Interviewer: How does an antibody grip a patch of loops and helix where charged side chains, exposed backbone and hydrophobic residues lie side by side? That is the problem on this DUF433 domain-containing protein.

The target is: MQKIVSDPKIMMGKPVISGTRITVELILEKLAAGETPEQMLEAHPRLTDEGIKAALAFAAQALRYDVVYPTIEKAS

The starting Fv, numbered sequentially along each chain, is: VH: QVQLVQSGAEVKKPGASVKVSCKAFGYTFTDYDMHWVRQAPGQGLEWVGWIMTDFGYTNYAQKFQGRVTMTRDTSISTAYMELSRLRSDDTAVYYCARSLADDDVGFALDYWGQGTMVTVSS VL: DIQMTQSPSSVSASVGDRVTIACRASQSVSKYLNWYQQRPGKAPQLLIYAASKLQSGVPSRFSGSGSGTDFTLTINSLQPEDFATYYCQQAYGQTSTFGGGTKLEIK

Structure prediction before any mutation:
Amino acid sequence: MQKIVSDPKIMMGKPVISGTRITVELILEKLAAGETPEQMLEAHPRLTDEGIKAALAFAAQALRYDVVYPTIEKAS
Amino acid sequence: QVQLVQSGAEVKKPGASVKVSCKAFGYTFTDYDMHWVRQAPGQGLEWVGWIMTDFGYTNYAQKFQGRVTMTRDTSISTAYMELSRLRSDDTAVYYCARSLADDDVGFALDYWGQGTMVTVSS
Amino acid sequence: DIQMTQSPSSVSASVGDRVTIACRASQSVSKYLNWYQQRPGKAPQLLIYAASKLQSGVPSRFSGSGSGTDFTLTINSLQPEDFATYYCQQAYGQTSTFGGGTKLEIK
């Protein structure tokens, strides 16, 4: 069962899906660009549906303890 | 020229350990992952496990969990497989074989070593 | 682990024949199924990857097809050098599994 792991030696410490070189960040970027889970699983044979869900759960938990203020653009 | 050169034949007694090496030539070692596959005399191929050569992550076939350790030394482009608590049914030729690290073709093993015969006899 | 069932276990055929070898996975492996040829006393060689893609240097008489659970390797116009054992390999997920092999004997 795939988990999210990090190691300072792997992808500069970024969270990755276990057994791959795929970062949580990349999973989010692919989904935001409109890739479906089916397309991602087809392109990455070591990725599982559980791995994608684990990446999403990790990201949701990371946002629970962090605040991002979008910049309100008026002057530029 | 891509080439994988393995260490020489080994004869071991039951209960011992064996460590087989696989040195890579002709390509960037960390662009490919290394697999180990064995073949008992007159039998088929059996996948033992795999190591990410850059990061050292390993995964093994369940049958070998707890008895096999795969390592590598990137400074000399060499992968290793160590099998412990040997028994007679571990007698086999052990092959190393590479697969592309970020390849969409899965574990396609495009180049193989020459094989290392490991004989376990009492 | 995904189990791979390969059939037949052996086949005898003549030069010029067409031979088909089957491989079935216990669960879907998508397109991630490879085929290897092994001549006696030699290491295996990759023939086909991703179910149907021919490895560089492999003669065009070899072809692969299938997706999901059912796959075939076809050798058209069998040649004397094709006497060997053929293995399928599933390459989907964190581990891998070979089929039991098919020994091709030329009459």
């Amino acid at each position: 069962m795939q988990k999210i792991v990090s190691d300072p030696k792997i992808m500069m410490g970024k969270p990755v899906i276990s057994g791959t070189r795929i970062t949580v960040e990349l999973i989010l970027e692919k989904l935001a660009a409109g890739e479906t889970p089916e397309q991602m699983l087809e392109a990455h044979p070591r990725l599982t549906d559980e791995g994608i869900k684990a990446a999403l759960a990790f990201a949701a938990q990371a946002l629970r303890y962090d605040v991002v203020y979008p910049t309100i653009e008026k002057a530029s | 020229q891509v080439q994988l050169v393995q260490s020489g034949a080994e004869v071991k007694k039951p209960g011992a350990s064996v460590k087989v090496s696989c040195k890579a030539f002709g390509y960037t070692f960390t662009d490919y992952d290394m697999h180990w596959v064995r073949q008992a005399p007159g039998q088929g191929l059996e996948w033992v496990g795999w190591i990410m050569t850059d990061f050292g992550y390993t995964n093994y076939a369940q049958k070998f969990q707890g008895r096999v350790t795969m390592t590598r030394d990137t400074s000399i482009s060499t992968a290793y497989m160590e099998l412990s608590r040997l028994r007679s049914d571990d007698t086999a030729v052990y092959y190393c074989a590479r697969s592309l690290a970020d390849d969409d073709v899965g574990f396609a093993l495009d180049y193989w070593g020459q094989g290392t015969m490991v004989t376990v006899s009492s | 682990d995904i189990q791979m069932t390969q059939s037949p276990s052996s086949v005898s055929a003549s030069v010029g024949d067409r031979v088909t070898i089957a491989c079935r996975a216990s669960q879907s492996v998508s397109k991630y199924l490879n085929w290897y040829q092994q001549r006696p006393g030699k290491a295996p060689q990759l023939l086909i990857y991703a179910a149907s893609k021919l490895q560089s240097g492999v003669p065009s008489r070899f072809s692969g097809s299938g997706s999901g659970t059912d796959f075939t390797l076809t050798i058209n116009s069998l040649q004397p050098e094709d006497f060997a054992t053929y293995y399928c390999q599933q390459a989907y997920g964190q581990t891998s599994t070979f089929g039991g092999g098919t020994k091709l004997e030329i009459k």

Designer: Every structure and outcome here is computed from a predicted interface, not measured. Initially, heavy Asp33 and Asp54 form salt bridges with target Arg21, while heavy Trp50 and Phe107 lie against target Arg46. The light chain meets target Glu42, Pro45 and Arg46. Each step edits the best design so far, the parent.

Interviewer: What comes of heavy Thr58 to Ser in CDR-H2 and heavy Leu109 to Phe in CDR-H3?

Designer: The modelled interface improves greatly, and both edits carry forward. Neither position holds a steady target contact before or after, but the backbone of heavy Val105 gains a hydrogen bond to target Arg46. An indirect effect on loop shape is plausible, though neither edit can be credited alone.

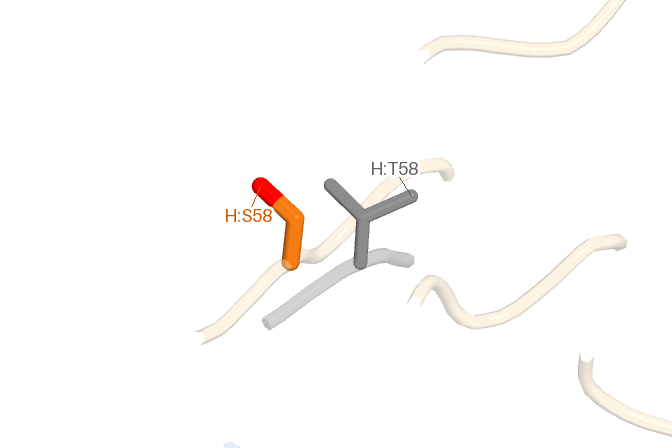
Heavy Thr58 to Ser, with the old side chain gray and the new orange; target residues, blue in close-ups, are too distant to appear. Only one of the repeated predictions is pictured each time, with dashes for its possible hydrogen bonds; the text goes by what most predictions agree on, which may be fewer bonds.

Interviewer: And heavy Trp50 to Asp in CDR-H2, with light Tyr92 to Leu in CDR-L3?

Designer: That pair is far inferior by the score. In the parent, the tryptophan rests against target Arg46, and the tyrosine covers target Pro45 while hydrogen-bonding to the Leu41 backbone. The variant cannot be placed reliably. Perhaps a short acid cannot replace a broad ring beside arginine.

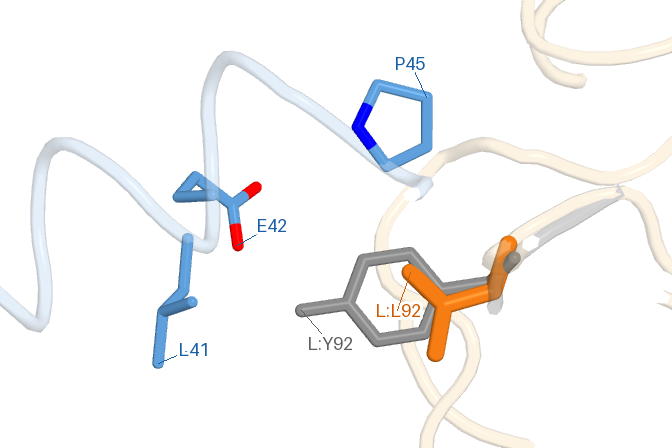
Light Tyr92 to Leu, with target Leu41, Glu42 and Pro45.

Interviewer: What about heavy Asp104 to Gly and Val105 to Ile, in CDR-H3?

Designer: The modelled interface deteriorates. The aspartate's hydrogen bond to target His44 and the valine's backbone bond to target Arg46 give way to glancing contacts. Heavy Asp103 gains a salt bridge with that arginine, apparently too little compensation. Glycine may also loosen the loop.

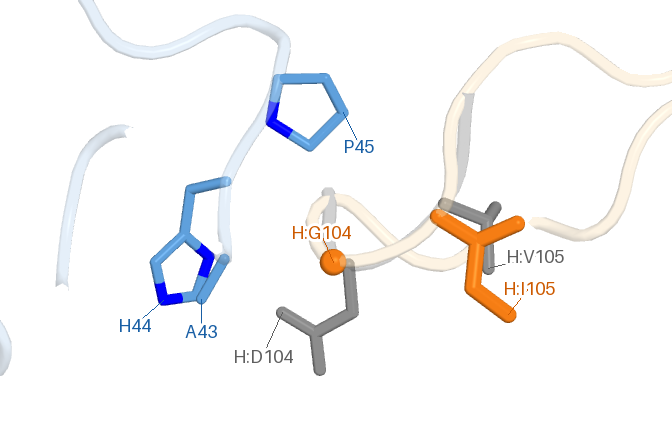
Heavy Asp104 to Gly and Val105 to Ile, with target Ala43, His44 and Pro45.

Interviewer: How do heavy Asp103 to Glu and Val105 to Ala fare?

Designer: By the score, they are inferior. Like aspartate, glutamate nestles against target Thr20, Arg21 and Ile22 and bonds to the Arg21 backbone. It adds salt bridges to target Arg21 and Arg46 and a backbone hydrogen bond to His44. Alanine keeps valine's backbone bond, and heavy Phe55 gains contact with target Met11. These richer contacts do not explain the decline.

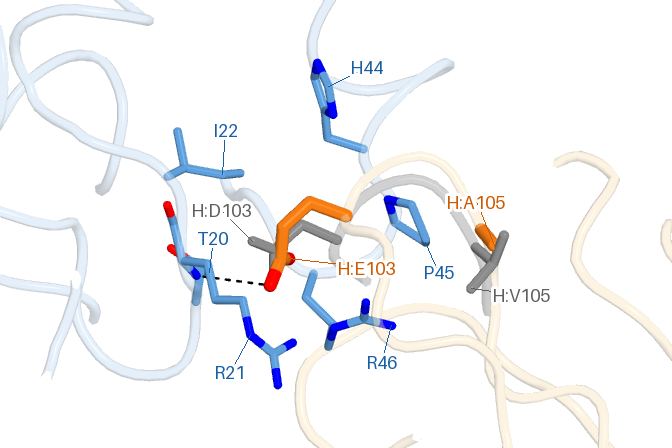
Heavy Asp103 to Glu and Val105 to Ala, with target Thr20 through Ile22 and His44 through Arg46.

Interviewer: What happens with heavy Tyr57 to Gln and Asp102 to Tyr?

Designer: The modelled interface deteriorates sharply. The parent's Tyr57, in CDR-H2, lies over target Ser18 and Gly19, while its Asp102 backbone bonds to target Arg46. No dependable arrangement emerges for the variant. Losing a flat ring against glycine or crowding CDR-H3 could be responsible.

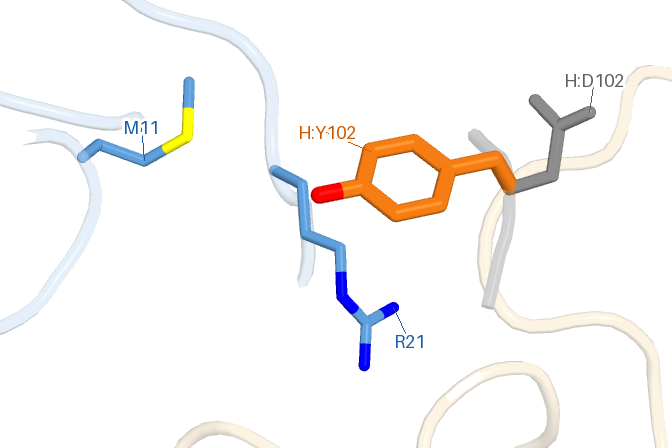
Heavy Asp102 to Tyr, with target Met11 and Arg21.

Interviewer: And heavy Val105 to Arg with light Gln94 to Ile?

Designer: The result is far inferior by the score. Both original residues hydrogen-bond to target Arg46, and the glutamine, in CDR-L3, also touches target Gln2. The new contacts are uncertain, but isoleucine lacks a polar side chain, and the added arginine might repel the target's.

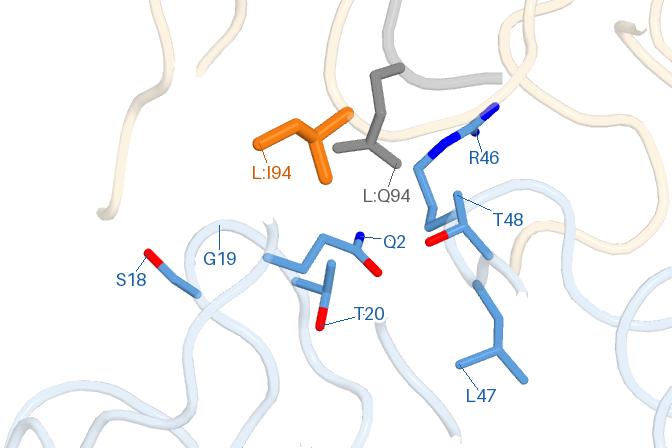
Light Gln94 to Ile, with target residues including Gln2, Gly19 and Arg46.

Interviewer: What follows from light Tyr92 to Arg and Gln94 to Tyr?

Designer: Here the modelled interface deteriorates. Arginine only grazes target Leu41 and Pro45, losing the hydrogen bond. The new tyrosine bonds to the backbone of target Met1 instead of Arg46, and lies against Met1, Gln2 and Thr48. Heavy Asp103 gains a salt bridge to target Arg46, yet the original backbone bonds seem worth more.

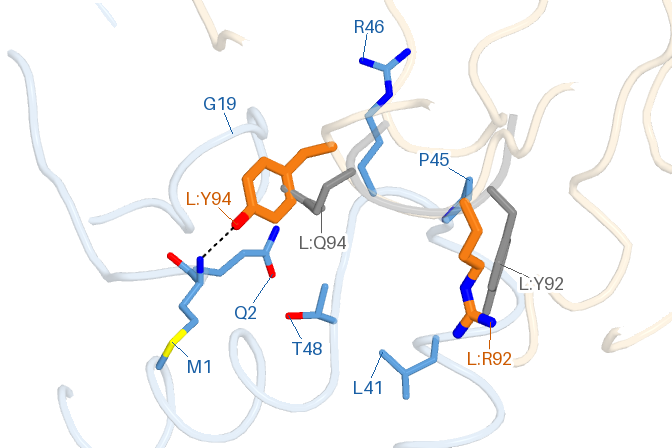
Light Tyr92 to Arg and Gln94 to Tyr, with target residues including Met1, Leu41, Pro45 and Arg46.

Interviewer: How about heavy Asp102 to Ile and light Gly93 to Glu?

Designer: They are much inferior by the score. Both parent residues hydrogen-bond through their backbones, the aspartate to target Arg46 and the glycine to the backbone of target Pro45. The variant's placement is unresolved. Such close approaches may depend on backbone shapes that the replacements disfavor.

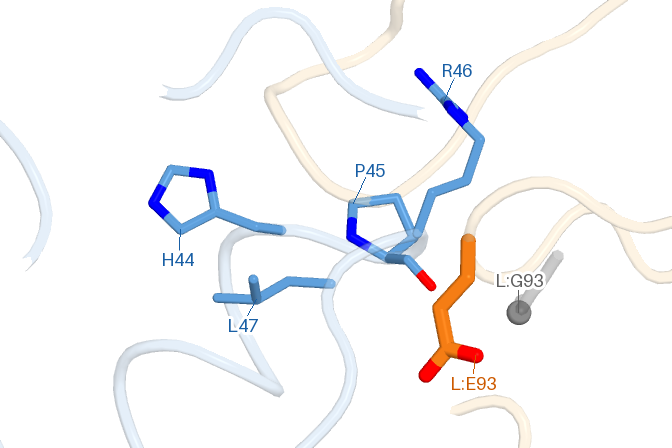
Light Gly93 to Glu, with target His44 through Leu47.

Interviewer: What do heavy Trp50 to Gln and Phe55 to Leu do in CDR-H2?

Designer: The modelled interface deteriorates greatly. Glutamine loses tryptophan's contact with target Arg46, and leucine keeps phenylalanine's contact with target Ile10 but not Arg21. Heavy Tyr57 leaves target Gly19, and light Gln94 trades target Gln2 and Arg46 for Ser18. New polar contacts from heavy Asn59 and Asp103 do not compensate, suggesting that aromatic faces suit these flat, charged arginine groups.

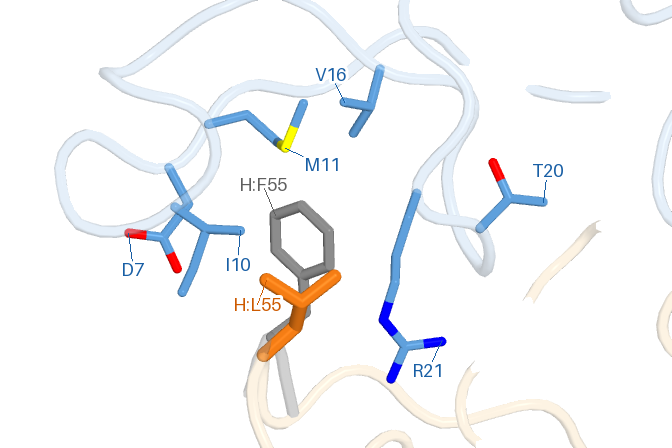
Heavy Phe55 to Leu, with target residues including Ile10, Met11 and Arg21.

Interviewer: And heavy Ala101 to Asp with Phe107 to Tyr, in CDR-H3?

Designer: By the score, that variant is far inferior. The parent's alanine brushes target Arg21, and its phenylalanine presses against target Arg46. Without a trustworthy model of the variant complex, I can only suggest that the new polar groups are costly to bury.

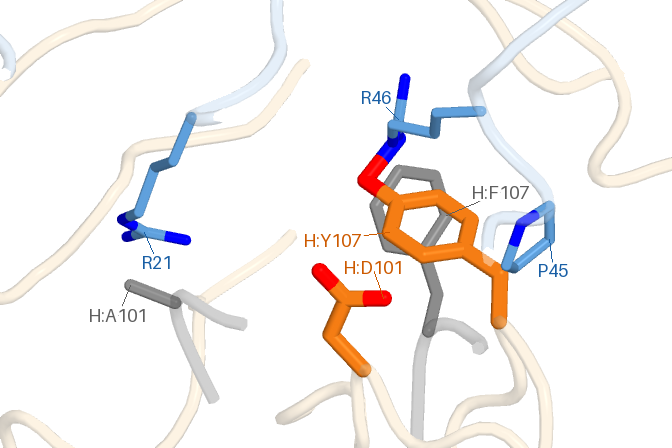
Heavy Ala101 to Asp and Phe107 to Tyr, with target Arg21, Pro45 and Arg46.

Interviewer: What of heavy Tyr57 to Ser and light Gln94 to Trp?

Designer: The modelled interface deteriorates severely. Serine removes the ring covering target Ser18 and Gly19, while tryptophan puts bulk where glutamine bonds to the target's Arg46 backbone. Either could matter, but the prediction settles on no clear arrangement.

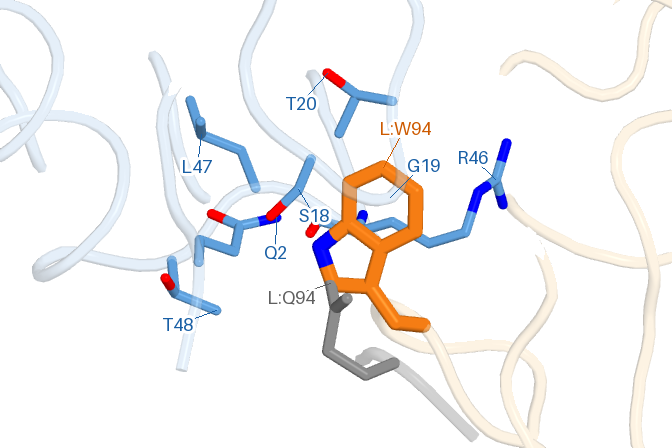
Light Gln94 to Trp, with target residues including Gln2, Gly19 and Arg46.

Interviewer: Where do heavy Asp103 to Ser and light Gln94 to Thr lead?

Designer: To a design far inferior by the score. The original residues bond to the target backbone at Arg21 and Arg46, respectively. Both replacements are polar but shorter and may not reach, although the variant's position is too uncertain to tell.

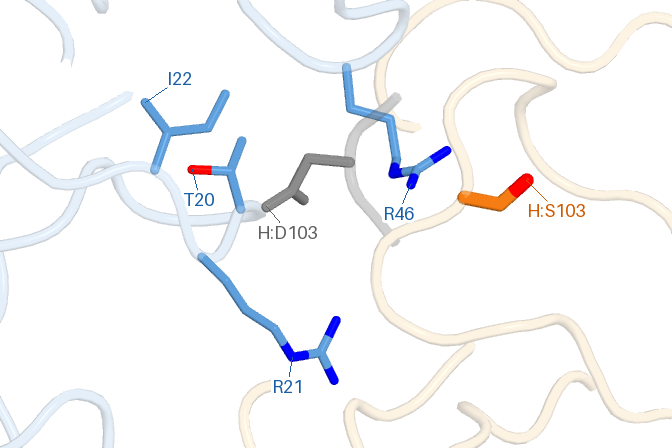
Heavy Asp103 to Ser, with target Thr20, Arg21, Ile22 and Arg46.

Interviewer: And heavy Asp104 to Arg with light Tyr92 to Lys?

Designer: The modelled interface improves, making this the parent. Arginine gives up the hydrogen bond to target His44 and merely skims Ala43 through Pro45. Lysine preserves tyrosine's bond to the target's Leu41 backbone and its contact with Pro45, as suits a hydrocarbon stem with a donor tip. Light Gln94 loses target Gln2, while heavy Asp103 gains a bond to the target's Ile22 backbone. That bond may contribute, but neither edit is tested alone.

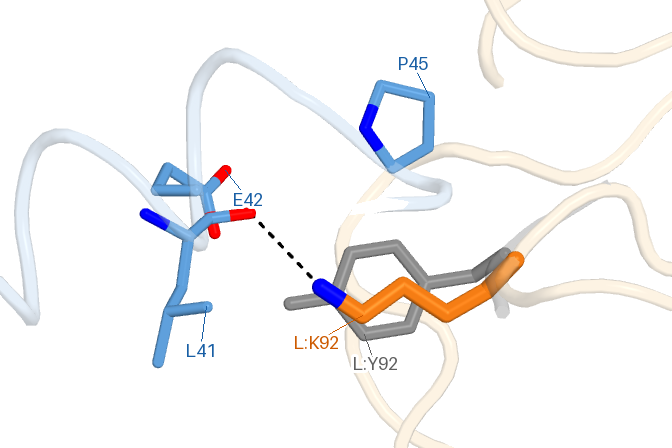
Light Tyr92 to Lys, with target Leu41, Glu42 and Pro45.

Interviewer: How do heavy Arg104 to Lys and light Gly93 to Glu compare with this parent?

Designer: They are far inferior by the score. Lysine settles against target His44, but glutamate loses glycine's backbone bond to target Pro45, and heavy Asp103 loses its bond to target Ile22. Both variants with this glutamate fare badly, which casts suspicion on it without isolating it.

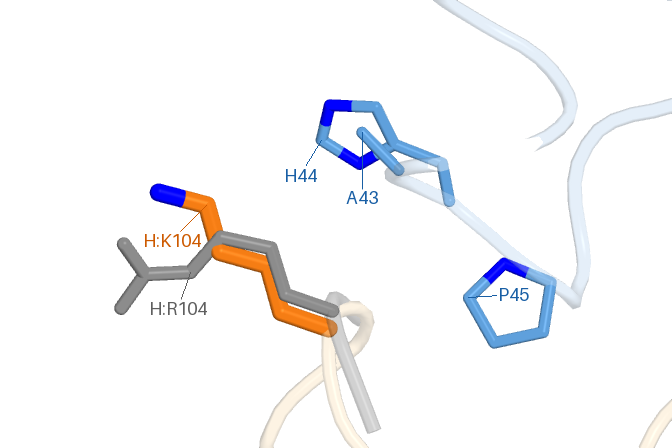
Heavy Arg104 to Lys, with target Ala43, His44 and Pro45.

Interviewer: What about heavy Asp103 to Thr and light Lys92 to Phe?

Designer: The modelled interface deteriorates steeply, and no reliable placement emerges. Branched threonine may fit poorly where aspartate bonds to the target backbone at Arg21 and Ile22. Phenylalanine could cover target Pro45, but its ring has no donor for the Leu41 backbone.

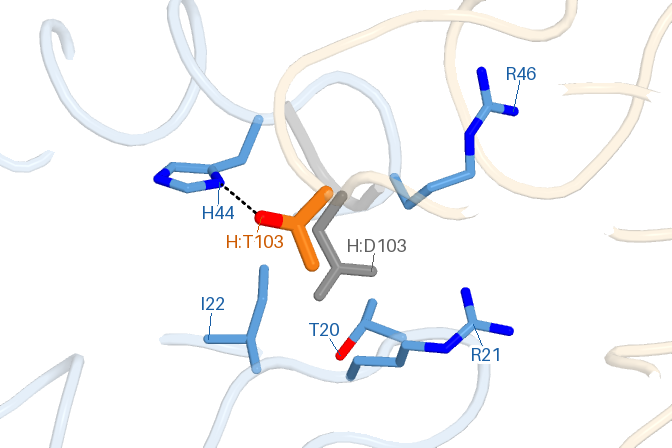
Heavy Asp103 to Thr, with target Thr20 through Ile22, His44 and Arg46.

Interviewer: Which design is best overall?

Designer: The one carrying heavy Thr58 to Ser, Asp104 to Arg and Leu109 to Phe, plus light Tyr92 to Lys. It is far superior to the start by the score, with moderate confidence in its predicted interface.

Its sequence is: VH: QVQLVQSGAEVKKPGASVKVSCKAFGYTFTDYDMHWVRQAPGQGLEWVGWIMTDFGYSNYAQKFQGRVTMTRDTSISTAYMELSRLRSDDTAVYYCARSLADDRVGFAFDYWGQGTMVTVSS VL: DIQMTQSPSSVSASVGDRVTIACRASQSVSKYLNWYQQRPGKAPQLLIYAASKLQSGVPSRFSGSGSGTDFTLTINSLQPEDFATYYCQQAKGQTSTFGGGTKLEIK

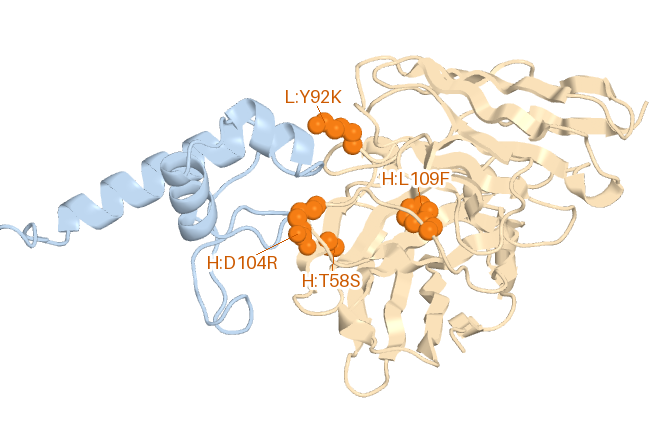
The whole final complex, with the target pale blue, the binder pale orange and side chains differing from the start as orange spheres.

Interviewer: What does this target want from a binder?

Designer: The predictions favor aromatic rings against its arginines: heavy Trp50 and Phe107 at target Arg46, and heavy Phe55, alongside acidic Asp33 and Asp54, at target Arg21. Heavy Tyr57 supplies a ring over target Gly19. They also favor hydrogen bonds to the target backbone, from heavy Asp103, light Gly93, light Gln94 and a lysine or tyrosine at light position 92.

Because the edits come in pairs, individual preferences remain inferences. Still, the predictions argue against removing those rings, enlarging that glycine, shortening those polar side chains, or assuming that extra salt bridges make a better interface.